# Side-chain choices for a nanobody against a thermonuclease family protein

Target, a thermonuclease family protein from Candidatus Pelagibacterales: MKKLTLGLFSFLFIFLINSSPSLSAKRGIYIEGKIKVIDGDTIKIEGTSIRLFGIDTPEKNQICVNKKNESYDCGSISTITLRRYIGRAKIKCRYTEKDRYGRILGTCYFPYDSSKLSLNRYMVHTGHAVAYKRYSKKYLDSEKWAKDNHLGMWQGNFERPEKWRTKYK

Starting nanobody (VHH): QVQLVESGGGLVQAGDSLRLSCAASGRTASTFIMGWFRQAPGKERERVASIYWFDGSADYADSVKGRFTISRDNAKRTLYLQMNTLKPEDTAVYYCAAYDNNGTRYWGQGTQVTVSS

Predicted starting complex, target first:
């Protein structure tokens, strides 16, 4: 029968390591290169499809009405505007996720610009896209500007692209 | 159409200040954003600063933050770049640029800035 009296006062220095979830945002992934414009909210960079996150452009066959009450192909106008804006420049996109079709959900911009000056914002601010507020509130200020100044599609009447799709798809 | 004319370039010493001007004419009401770009010999053109024409908010390249200030005068239709604490690495041709609401980009002819050490 051995009794051991453990009379050791262990000074336990508990180092409180702050292991809280990092305050750092989810790290973005970048893709940059030569682009092909597919439509007003979709591009390809070297074969990889990228959806401009948080915006919605008129569908390819969608018709809008201008300030003279004349119909026009606003889907084609949105595509042409984006293509003209990019020109021959390389485009850089930042993303953290893909959609269910495997497209990158990206914020895209000229490599020499900040992400605040994105193609996404340009398209909404000029009235060639609407803010897709179901997915992001980031471009609501740009949409209000375009609407209040009658820019692009806001020069006349149009259905929001999401509503148009449910009617005709 | 938008026409852009830069002025105010020159030769200065390191640590000096310089102010560039860009006079805009034509259909400036359709301008979405204006900015300053620069191109040093043997290097690619890079953005220096941009200003949203409608609300005056600005964005800067990291290399010039705190030293350069972009501003505008709506009445004169003029864009400015105030360049303080100039360094030899700021030596370049400086270009004014404008983007309109329809995707068209306009460039000025450029103005040379040379900063000697």
């Amino acid at each position: 029968m051995k009794k051991l009296t453990l009379g050791l006062f262990s000074f336990l220095f508990i180092f409180l390591i702050n292991s809280s979830p990092s305050l750092s945002a989810k790290r973005g992934i970048y893709i940059e290169g030569k682009i092909k414009v597919i439509d007003g909210d979709t591009i390809k960079i070297e074969g990889t499809s990228i959806r401009l996150f948080g915006i919605d452009t008129p569908e390819k066959n969608q018709i809008c009405v201008n300030k003279k009450n004349e119909s026009y192909d606003c889907g084609s106008i949105s595509t042409i505007t984006l293509r003209r804006y990019i020109g021959r420049a390389k485009i850089k996109c930042r993303y953290t996720e893909k959609d269910r079709y495997g497209r990158i959900l990206g914020t895209c911009y000229f490599p020499y610009d900040s992400s605040k000056l994105s193609l996404n914002r340009y398209m909404v601010h000029t009235g060639h896209a609407v803010a897709y507020k179901r997915y992001s509130k980031k471009y609501l200020d740009s949409e209000k500007w375009a609407k209040d100044n009658h820019l692009g599609m806001w020069q006349g009447n149009f259905e929001r692209p999401e509503k148009w799709r449910t009617k005709y798809k | 159409q938008v026409q852009l004319v830069e002025s105010g370039g020159g030769l200065v010493q390191a640590g000096d200040s310089l102010r560039l001007s860009c006079a805009a004419s034509g259909r400036t009401a359709s301008t979405f954003i204006m900015g300053w770009f620069r191109q040093a010999p043997g290097k690619e053109r890079e953005r220096v600063a941009s200003i949203y024409w409608f609300d005056g908010s600005a964005d800067y390249a990291d290399s010039v933050k705190g030293r350069f200030t972009i501003s505008r005068d709506n009445a004169k239709r003029t864009l400015y770049l105030q360049m303080n604490t100039l360094k030899p690495e700021d030596t370049a041709v400086y270009y004014c640029a404008a983007y309109d609401n329809n995707g068209t980009r306009y460039w000025g002819q450029g103005t040379q800035v040379t900063v000697s050490s």

The site on the target combines helical residues, including Tyr85, Arg121, Tyr122, His125 and Trp145, with a loop stretch from Phe110 to Ser118. Numbering runs sequentially along each chain and follows no antibody scheme.

All structures and effects on binding here are computational judgments from a model, not measurements. Each design makes one or more replacements in the current lead, the best nanobody so far, and is compared with it.

## 1. Gly103Gln

What does Gly103Gln, in the binder's CDR3 loop, do to the starting design?

Prediction: Binding is much weaker. The glycine backbone hydrogen-bonds to target Tyr122, whereas the glutamine design has no reliable modelled pose. The position may lack room for a side chain, or need a backbone shape that glycine adopts easily.

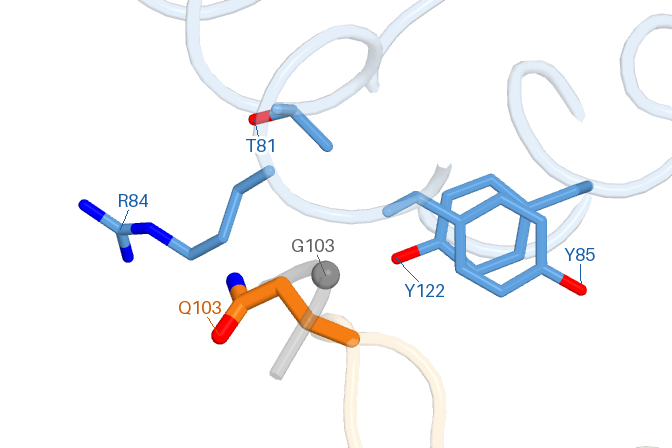
Gly103Gln is shown with the old residue in gray, the new one in orange and target Thr81, Arg84, Tyr85 and Tyr122 in blue. The close-ups each come from a single predicted structure, whose polar contacts are dashed; a bond that most other predictions lack is treated as absent in the text.

## 2. Arg105Met

How does Arg105Met in CDR3 fare?

Prediction: Binding weakens sharply. Arg105 only grazes target Tyr85, Phe110 and Tyr112, yet with methionine the binder cannot be placed with confidence. Methionine gives up the charge and hydrogen-bond donors, but such light contacts do not explain so large a loss.

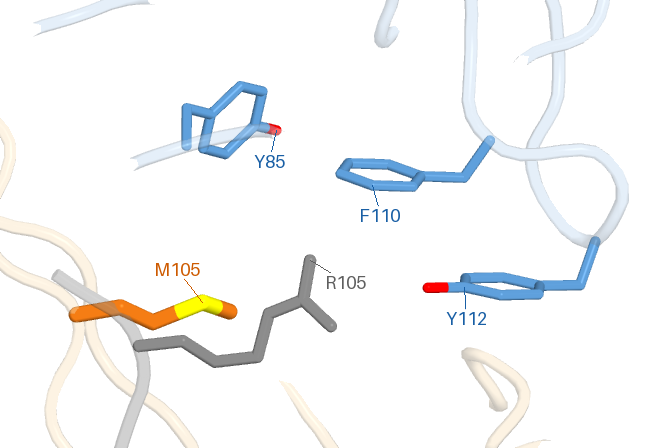
Arg105Met appears beside target Tyr85, Phe110 and Tyr112.

## 3. Asn101Phe + Arg105Phe

What follows when Asn101Phe + Arg105Phe puts aromatic rings into CDR3?

Prediction: The design binds far more weakly. In the lead, Asn101 rests against target Thr126 and makes a backbone hydrogen bond to target His128, while Arg105 skims the site. With both polar residues turned hydrophobic, the pose is uncertain, and either replacement could be responsible.

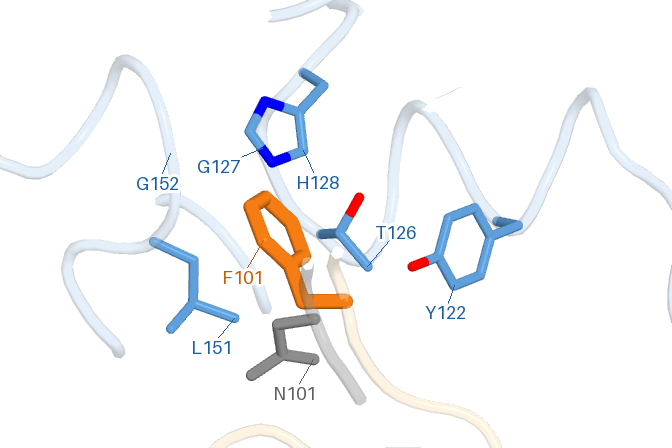
Asn101Phe is overlaid on the lead's pose near target Tyr122, Thr126 and His128.

## 4. Ser50Tyr + Tyr52Phe

How does the binder respond to Ser50Tyr + Tyr52Phe in CDR2?

Prediction: Much weaker binding results. Ser50 lightly touches target Asp113 and Leu117; Tyr52 hydrogen-bonds to the backbone of target Lys116 and lies against Leu117 and Arg121. The pair adds bulk at one position and removes a hydroxyl at the other. No dependable complex emerges, and the effects cannot be separated.

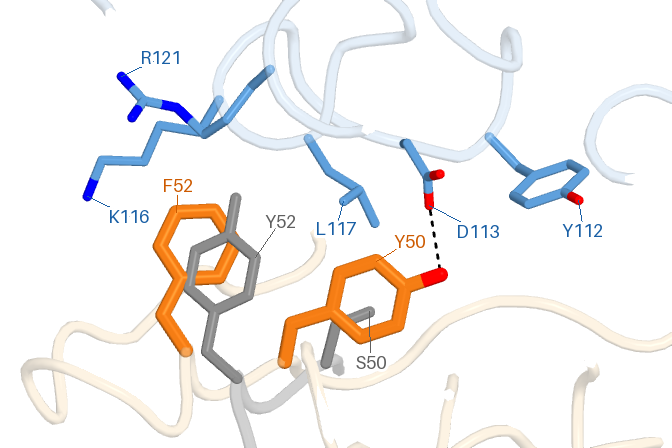
Ser50Tyr + Tyr52Phe is drawn with target Asp113, Lys116, Leu117 and Arg121.

## 5. Tyr99Asp + Gly103Ile

What is the effect of Tyr99Asp + Gly103Ile in CDR3?

Prediction: Binding is far weaker, and the starting design remains the lead. The replacements remove a ring that contacts target Tyr85 and add a branched side chain where the backbone bonds to target Tyr122. Either might account for the lack of a trustworthy pose.

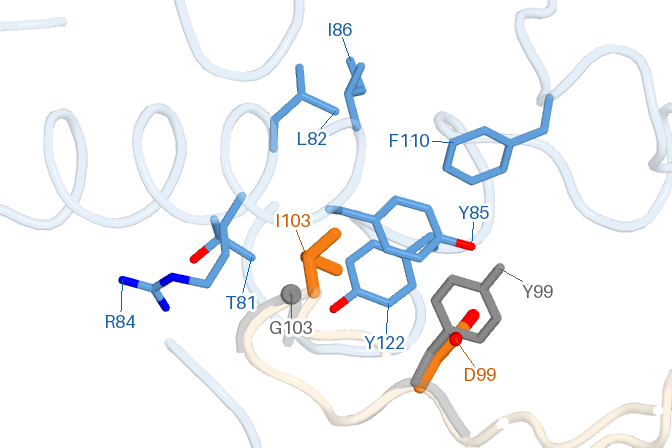
Tyr99Asp + Gly103Ile is overlaid on the lead's pose among target Arg84, Tyr85, Phe110 and Tyr122.

## 6. Phe32Tyr + Tyr99Arg

What comes of Phe32Tyr + Tyr99Arg, in CDR1 and CDR3 respectively?

Prediction: Binding is much stronger, and this design becomes the current lead. Tyr32 keeps the ring contacts with target Tyr122 and His125, and its hydroxyl allows a hydrogen bond to the Tyr122 backbone. Arg99 still lies against target Tyr85, now hydrogen-bonds to it, and forms a salt bridge with target Asp113. Both add polar bonds while preserving packing, a plausible source of the gain, though neither is tested alone.

Elsewhere, binder Arg47 shifts its packing from target Tyr112 to Leu117, which binder Ser50 also settles against. Binder Asp100 and Asn101 lose backbone hydrogen bonds to target Tyr122 and His128, respectively, and binder Asp55 approaches the like-charged target Asp141.

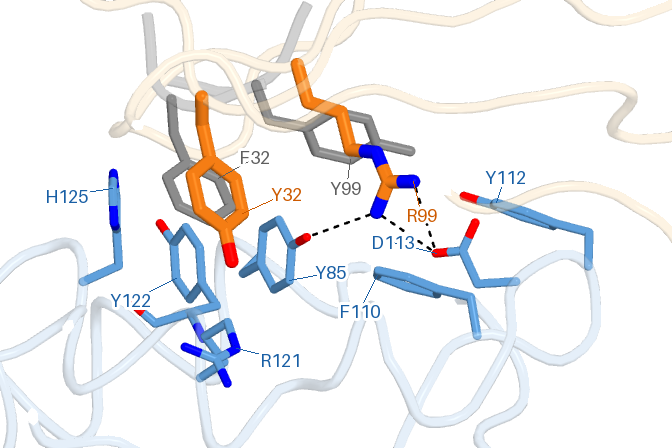
Phe32Tyr + Tyr99Arg is shown with target Tyr85, Asp113, Tyr122 and His125.

## 7. Ser50Trp

How does Ser50Trp in CDR2 compare with the current lead?

Prediction: It binds much more weakly. The small serine sits against target Leu117, and the tryptophan design finds no convincing pose. Leucine is ordinarily a good partner for an aromatic ring, so limited space is the likelier problem.

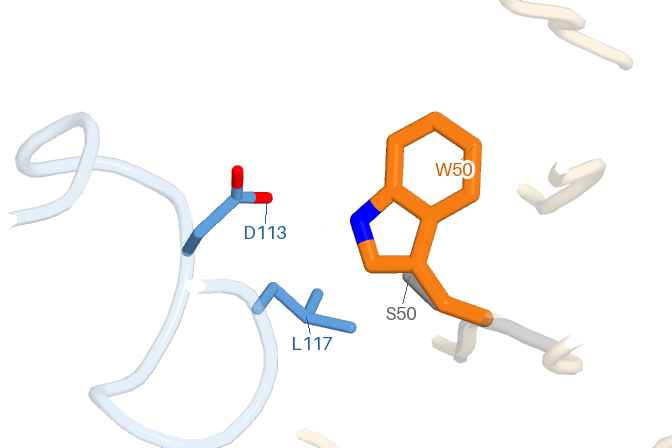
Ser50Trp is overlaid on the lead's pose beside target Asp113 and Leu117.

## 8. Phe54Trp

What does enlarging a CDR2 ring through Phe54Trp do?

Prediction: Binding becomes far weaker. Phe54 nestles against target His125 and Trp145. Tryptophan keeps His125 but trades Trp145 for Leu117 and Arg121. Among other shifts, binder Trp53 takes up target Trp145, binder Phe37 leaves target Tyr112, and binder Arg47 and Ser50 leave target Leu117. The larger ring seems to fit only by rearranging the interface.

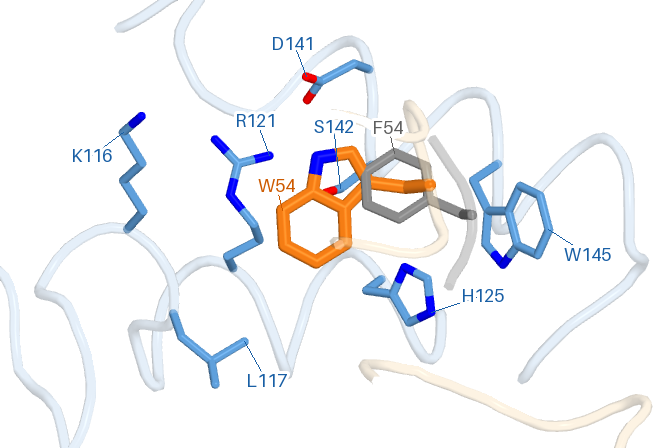
Phe54Trp appears with target Leu117, Arg121, His125 and Trp145.

## 9. Asn102Asp

What happens when Asn102Asp gives CDR3 another negative charge?

Prediction: Binding is greatly weakened. Asn102 only brushes target Arg84 and Tyr122. Aspartate has nearly the same shape and could in principle pair with the arginine, yet the binder's placement becomes uncertain. The contacts do not explain this result.

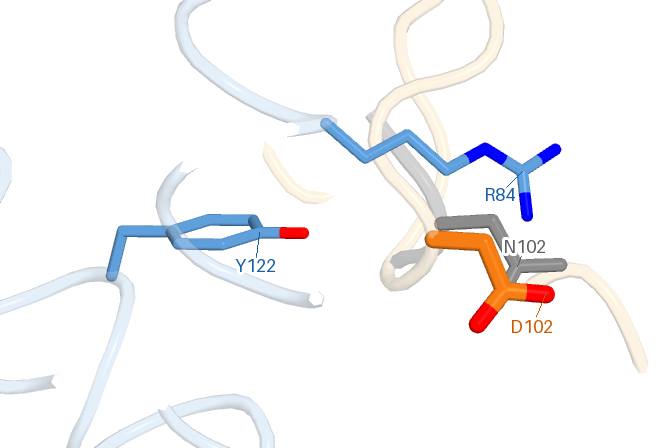
Asn102Asp is drawn next to target Arg84 and Tyr122.

## 10. Tyr52Phe

How does Tyr52Phe in CDR2 fare on its own?

Prediction: Binding is weaker. Phenylalanine keeps the contacts with target Leu117 and Arg121 and leans on Lys116, but cannot hydrogen-bond to that lysine's backbone. Binder Asp59 also loses its salt bridge to target Lys116. The hydroxyl therefore appears to help organize this part of the interface.

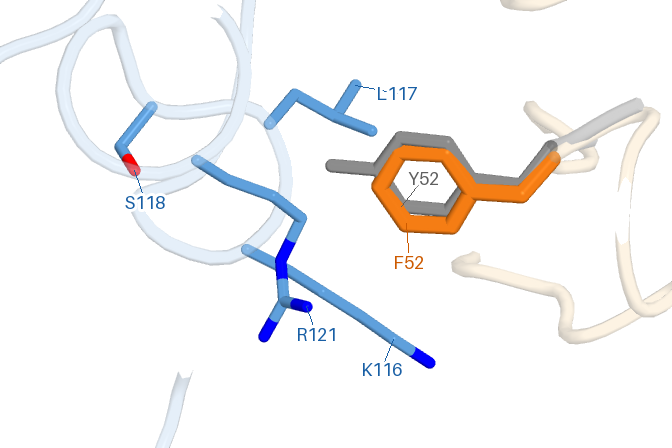
Tyr52Phe is shown among target Lys116, Leu117, Ser118 and Arg121.

## 11. Tyr32Trp + Asp59Ser

What does Tyr32Trp + Asp59Ser, spanning CDR1 and CDR2, bring?

Prediction: It brings far weaker binding. Tryptophan lacks the hydroxyl with which Tyr32 reaches the backbone of target Tyr122. Asp59 hydrogen-bonds to target Ser114 and pairs with the charge of Lys116, a pairing neutral serine cannot supply. The pose is unresolved, and neither replacement can be blamed alone.

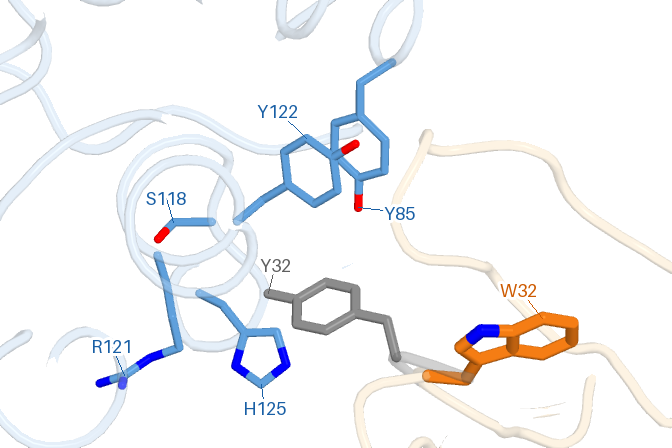
Tyr32Trp is overlaid on the lead's pose near target Arg121, Tyr122 and His125.

## 12. Tyr52Ser + Asn102Asp

Where does Tyr52Ser + Asn102Asp, in CDR2 and CDR3, stand against the lead?

Prediction: Its binding is much weaker, with no reliable pose. Serine is probably too short to reproduce tyrosine's contacts with target Lys116, Leu117 and Arg121. However, Asn102Asp causes a large loss by itself, so the serine's share is unknown.

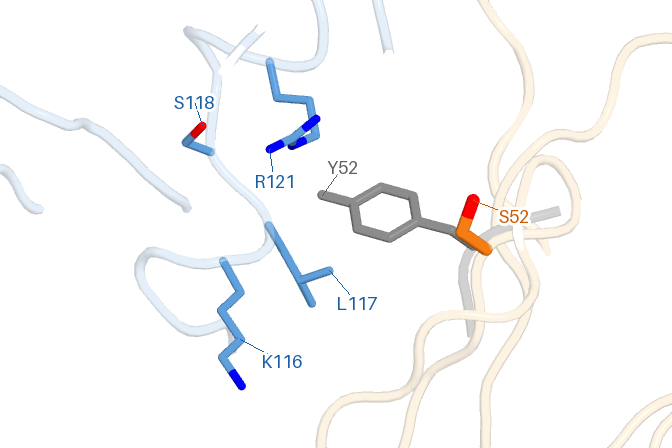
Tyr52Ser is overlaid on the lead's pose beside target Lys116, Leu117 and Arg121.

## 13. Ser50Met + Gly103Lys

What do the longer side chains of Ser50Met + Gly103Lys do in CDR2 and CDR3?

Prediction: They weaken binding greatly. In the lead, Ser50 meets target Leu117, and Gly103 lies just within reach of target Tyr85 and Tyr122. The new design cannot be positioned convincingly, perhaps because of crowding at either spot.

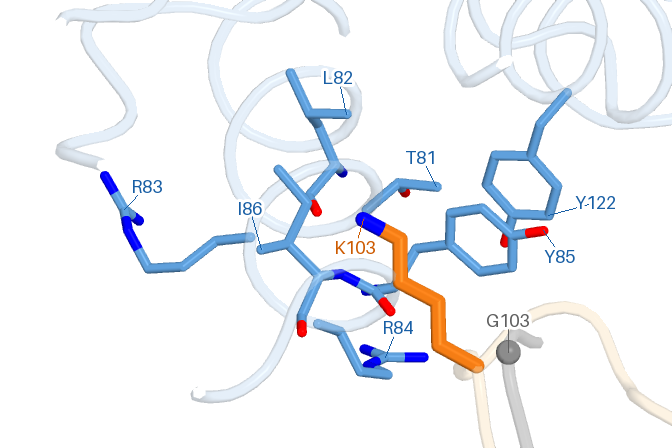
Gly103Lys is overlaid on the lead's pose near target Arg84, Tyr85 and Tyr122.

## 14. Asn101Ala + Gly103Tyr

How does Asn101Ala + Gly103Tyr in CDR3 turn out?

Prediction: Binding is far weaker. In the current lead, Asn101 makes a backbone hydrogen bond to target Tyr122 and contacts Thr126. Trimming it while placing a ring at position 103 leaves the complex ill-defined. This fits a need for glycine, although alanine may contribute.

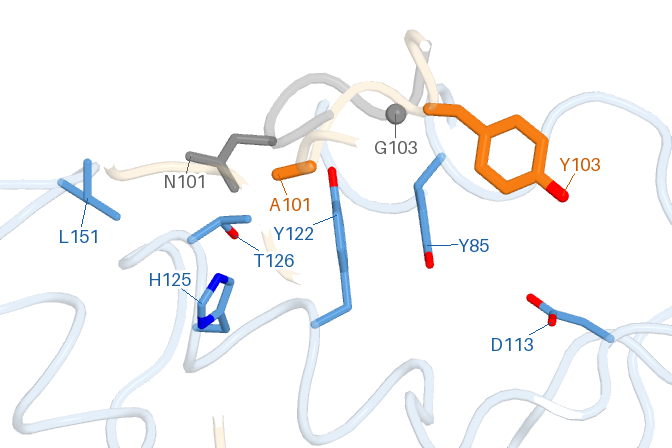
Asn101Ala + Gly103Tyr appears with target Tyr85, Tyr122, His125 and Thr126.

## 15. Asn102Ser

What happens when Asn102Ser shortens a CDR3 side chain?

Prediction: Binding is stronger, and this design becomes the current lead. Asparagine grazes target Arg84 and Tyr122, while serine grazes only Tyr122, so no new contact at this position explains the gain. Together with the aspartate result, it suggests that a small, neutral residue suits the loop here.

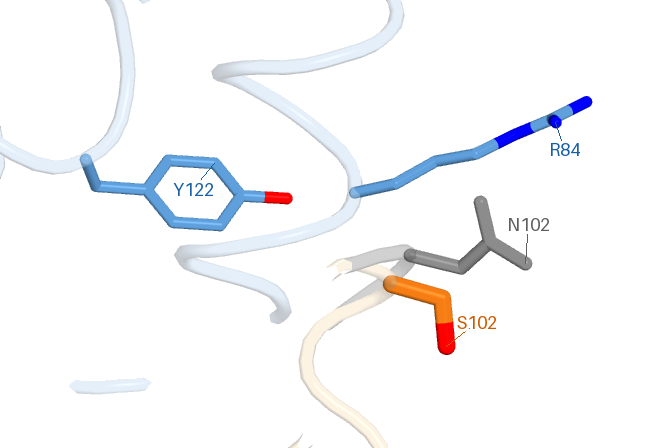
Asn102Ser is drawn beside target Arg84 and Tyr122.

## 16. Tyr52Ala + Asn101Phe

What is the outcome of Tyr52Ala + Asn101Phe, in CDR2 and CDR3?

Prediction: The design binds much more weakly and has no dependable pose. Alanine removes the ring and hydroxyl that engage target Lys116, Leu117 and Arg121. Phenylalanine adds bulk where the binder's backbone bonds to target Tyr122. Either or both could matter.

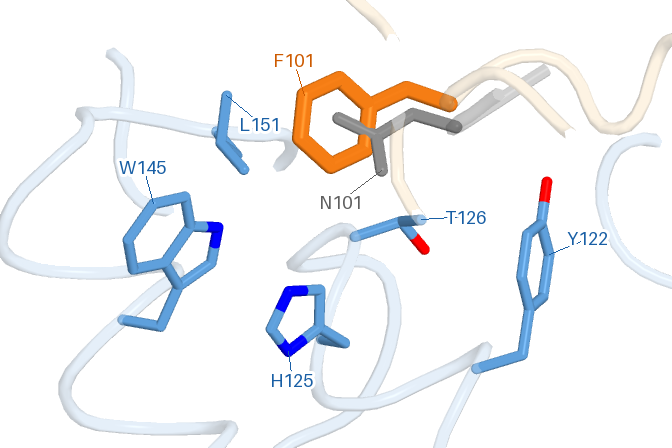
Asn101Phe is shown with target Tyr122, His125, Thr126, Trp145 and Leu151.

## 17. Phe54Tyr

What does adding a hydroxyl in CDR2 through Phe54Tyr do?

Prediction: Binding is far weaker. Phe54 rests on target His125 and Trp145, while the tyrosine design cannot be placed reliably. As with tryptophan, the likely reading is that this spot has little room beyond phenylalanine. Burying an unpaired hydroxyl may add to the cost.

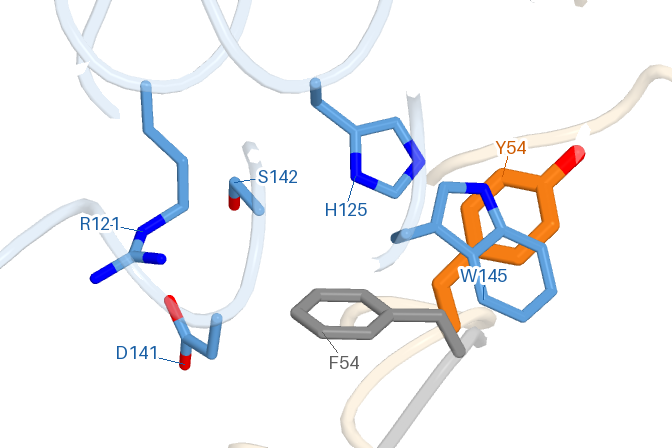
Phe54Tyr is overlaid on the lead's pose near target His125, Asp141 and Trp145.

## The best design and what the target wants

The best design carries Phe32Tyr + Tyr99Arg + Asn102Ser. Its predicted binding is much stronger than that of the starting design, and its interface is modelled with confidence.

Its sequence: QVQLVESGGGLVQAGDSLRLSCAASGRTASTYIMGWFRQAPGKERERVASIYWFDGSADYADSVKGRFTISRDNAKRTLYLQMNTLKPEDTAVYYCAARDNSGTRYWGQGTQVTVSS

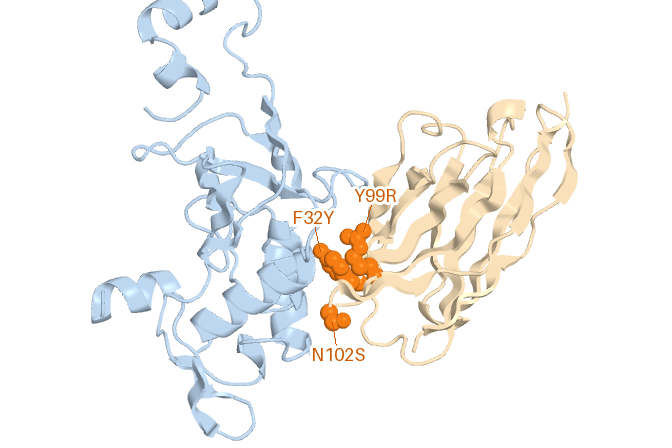
The whole complex shows the target in pale blue, the binder in pale orange and the side chains that differ from the start as orange spheres.

The predictions favor closely fitted aromatic rings supported by polar bonds. On the binder, that means tyrosine at 32 against target Tyr122 and His125, and tyrosine at 52 against target Leu117 and Arg121, each also bonding to the target's backbone. Position 54 does best with phenylalanine on target His125 and Trp145. Arginine at 99, favored jointly with Tyr32, links target Tyr85 and Asp113.

Other charged binder residues complete the modelled interface. Asp59 engages target Ser114 and Lys116, while Arg105 and framework Arg47 hydrogen-bond to target Tyr112. Of these, only Arg105 is replaced on its own, with a large predicted loss.

The predictions also favor small binder residues: serine at 50 and 102, and glycine at 103. They argue against bulk at 50 or 103, aspartate at 102, removing the hydroxyl at 52 and enlarging the side chain at 54. Even positions that make little contact with this target can strongly affect predicted binding.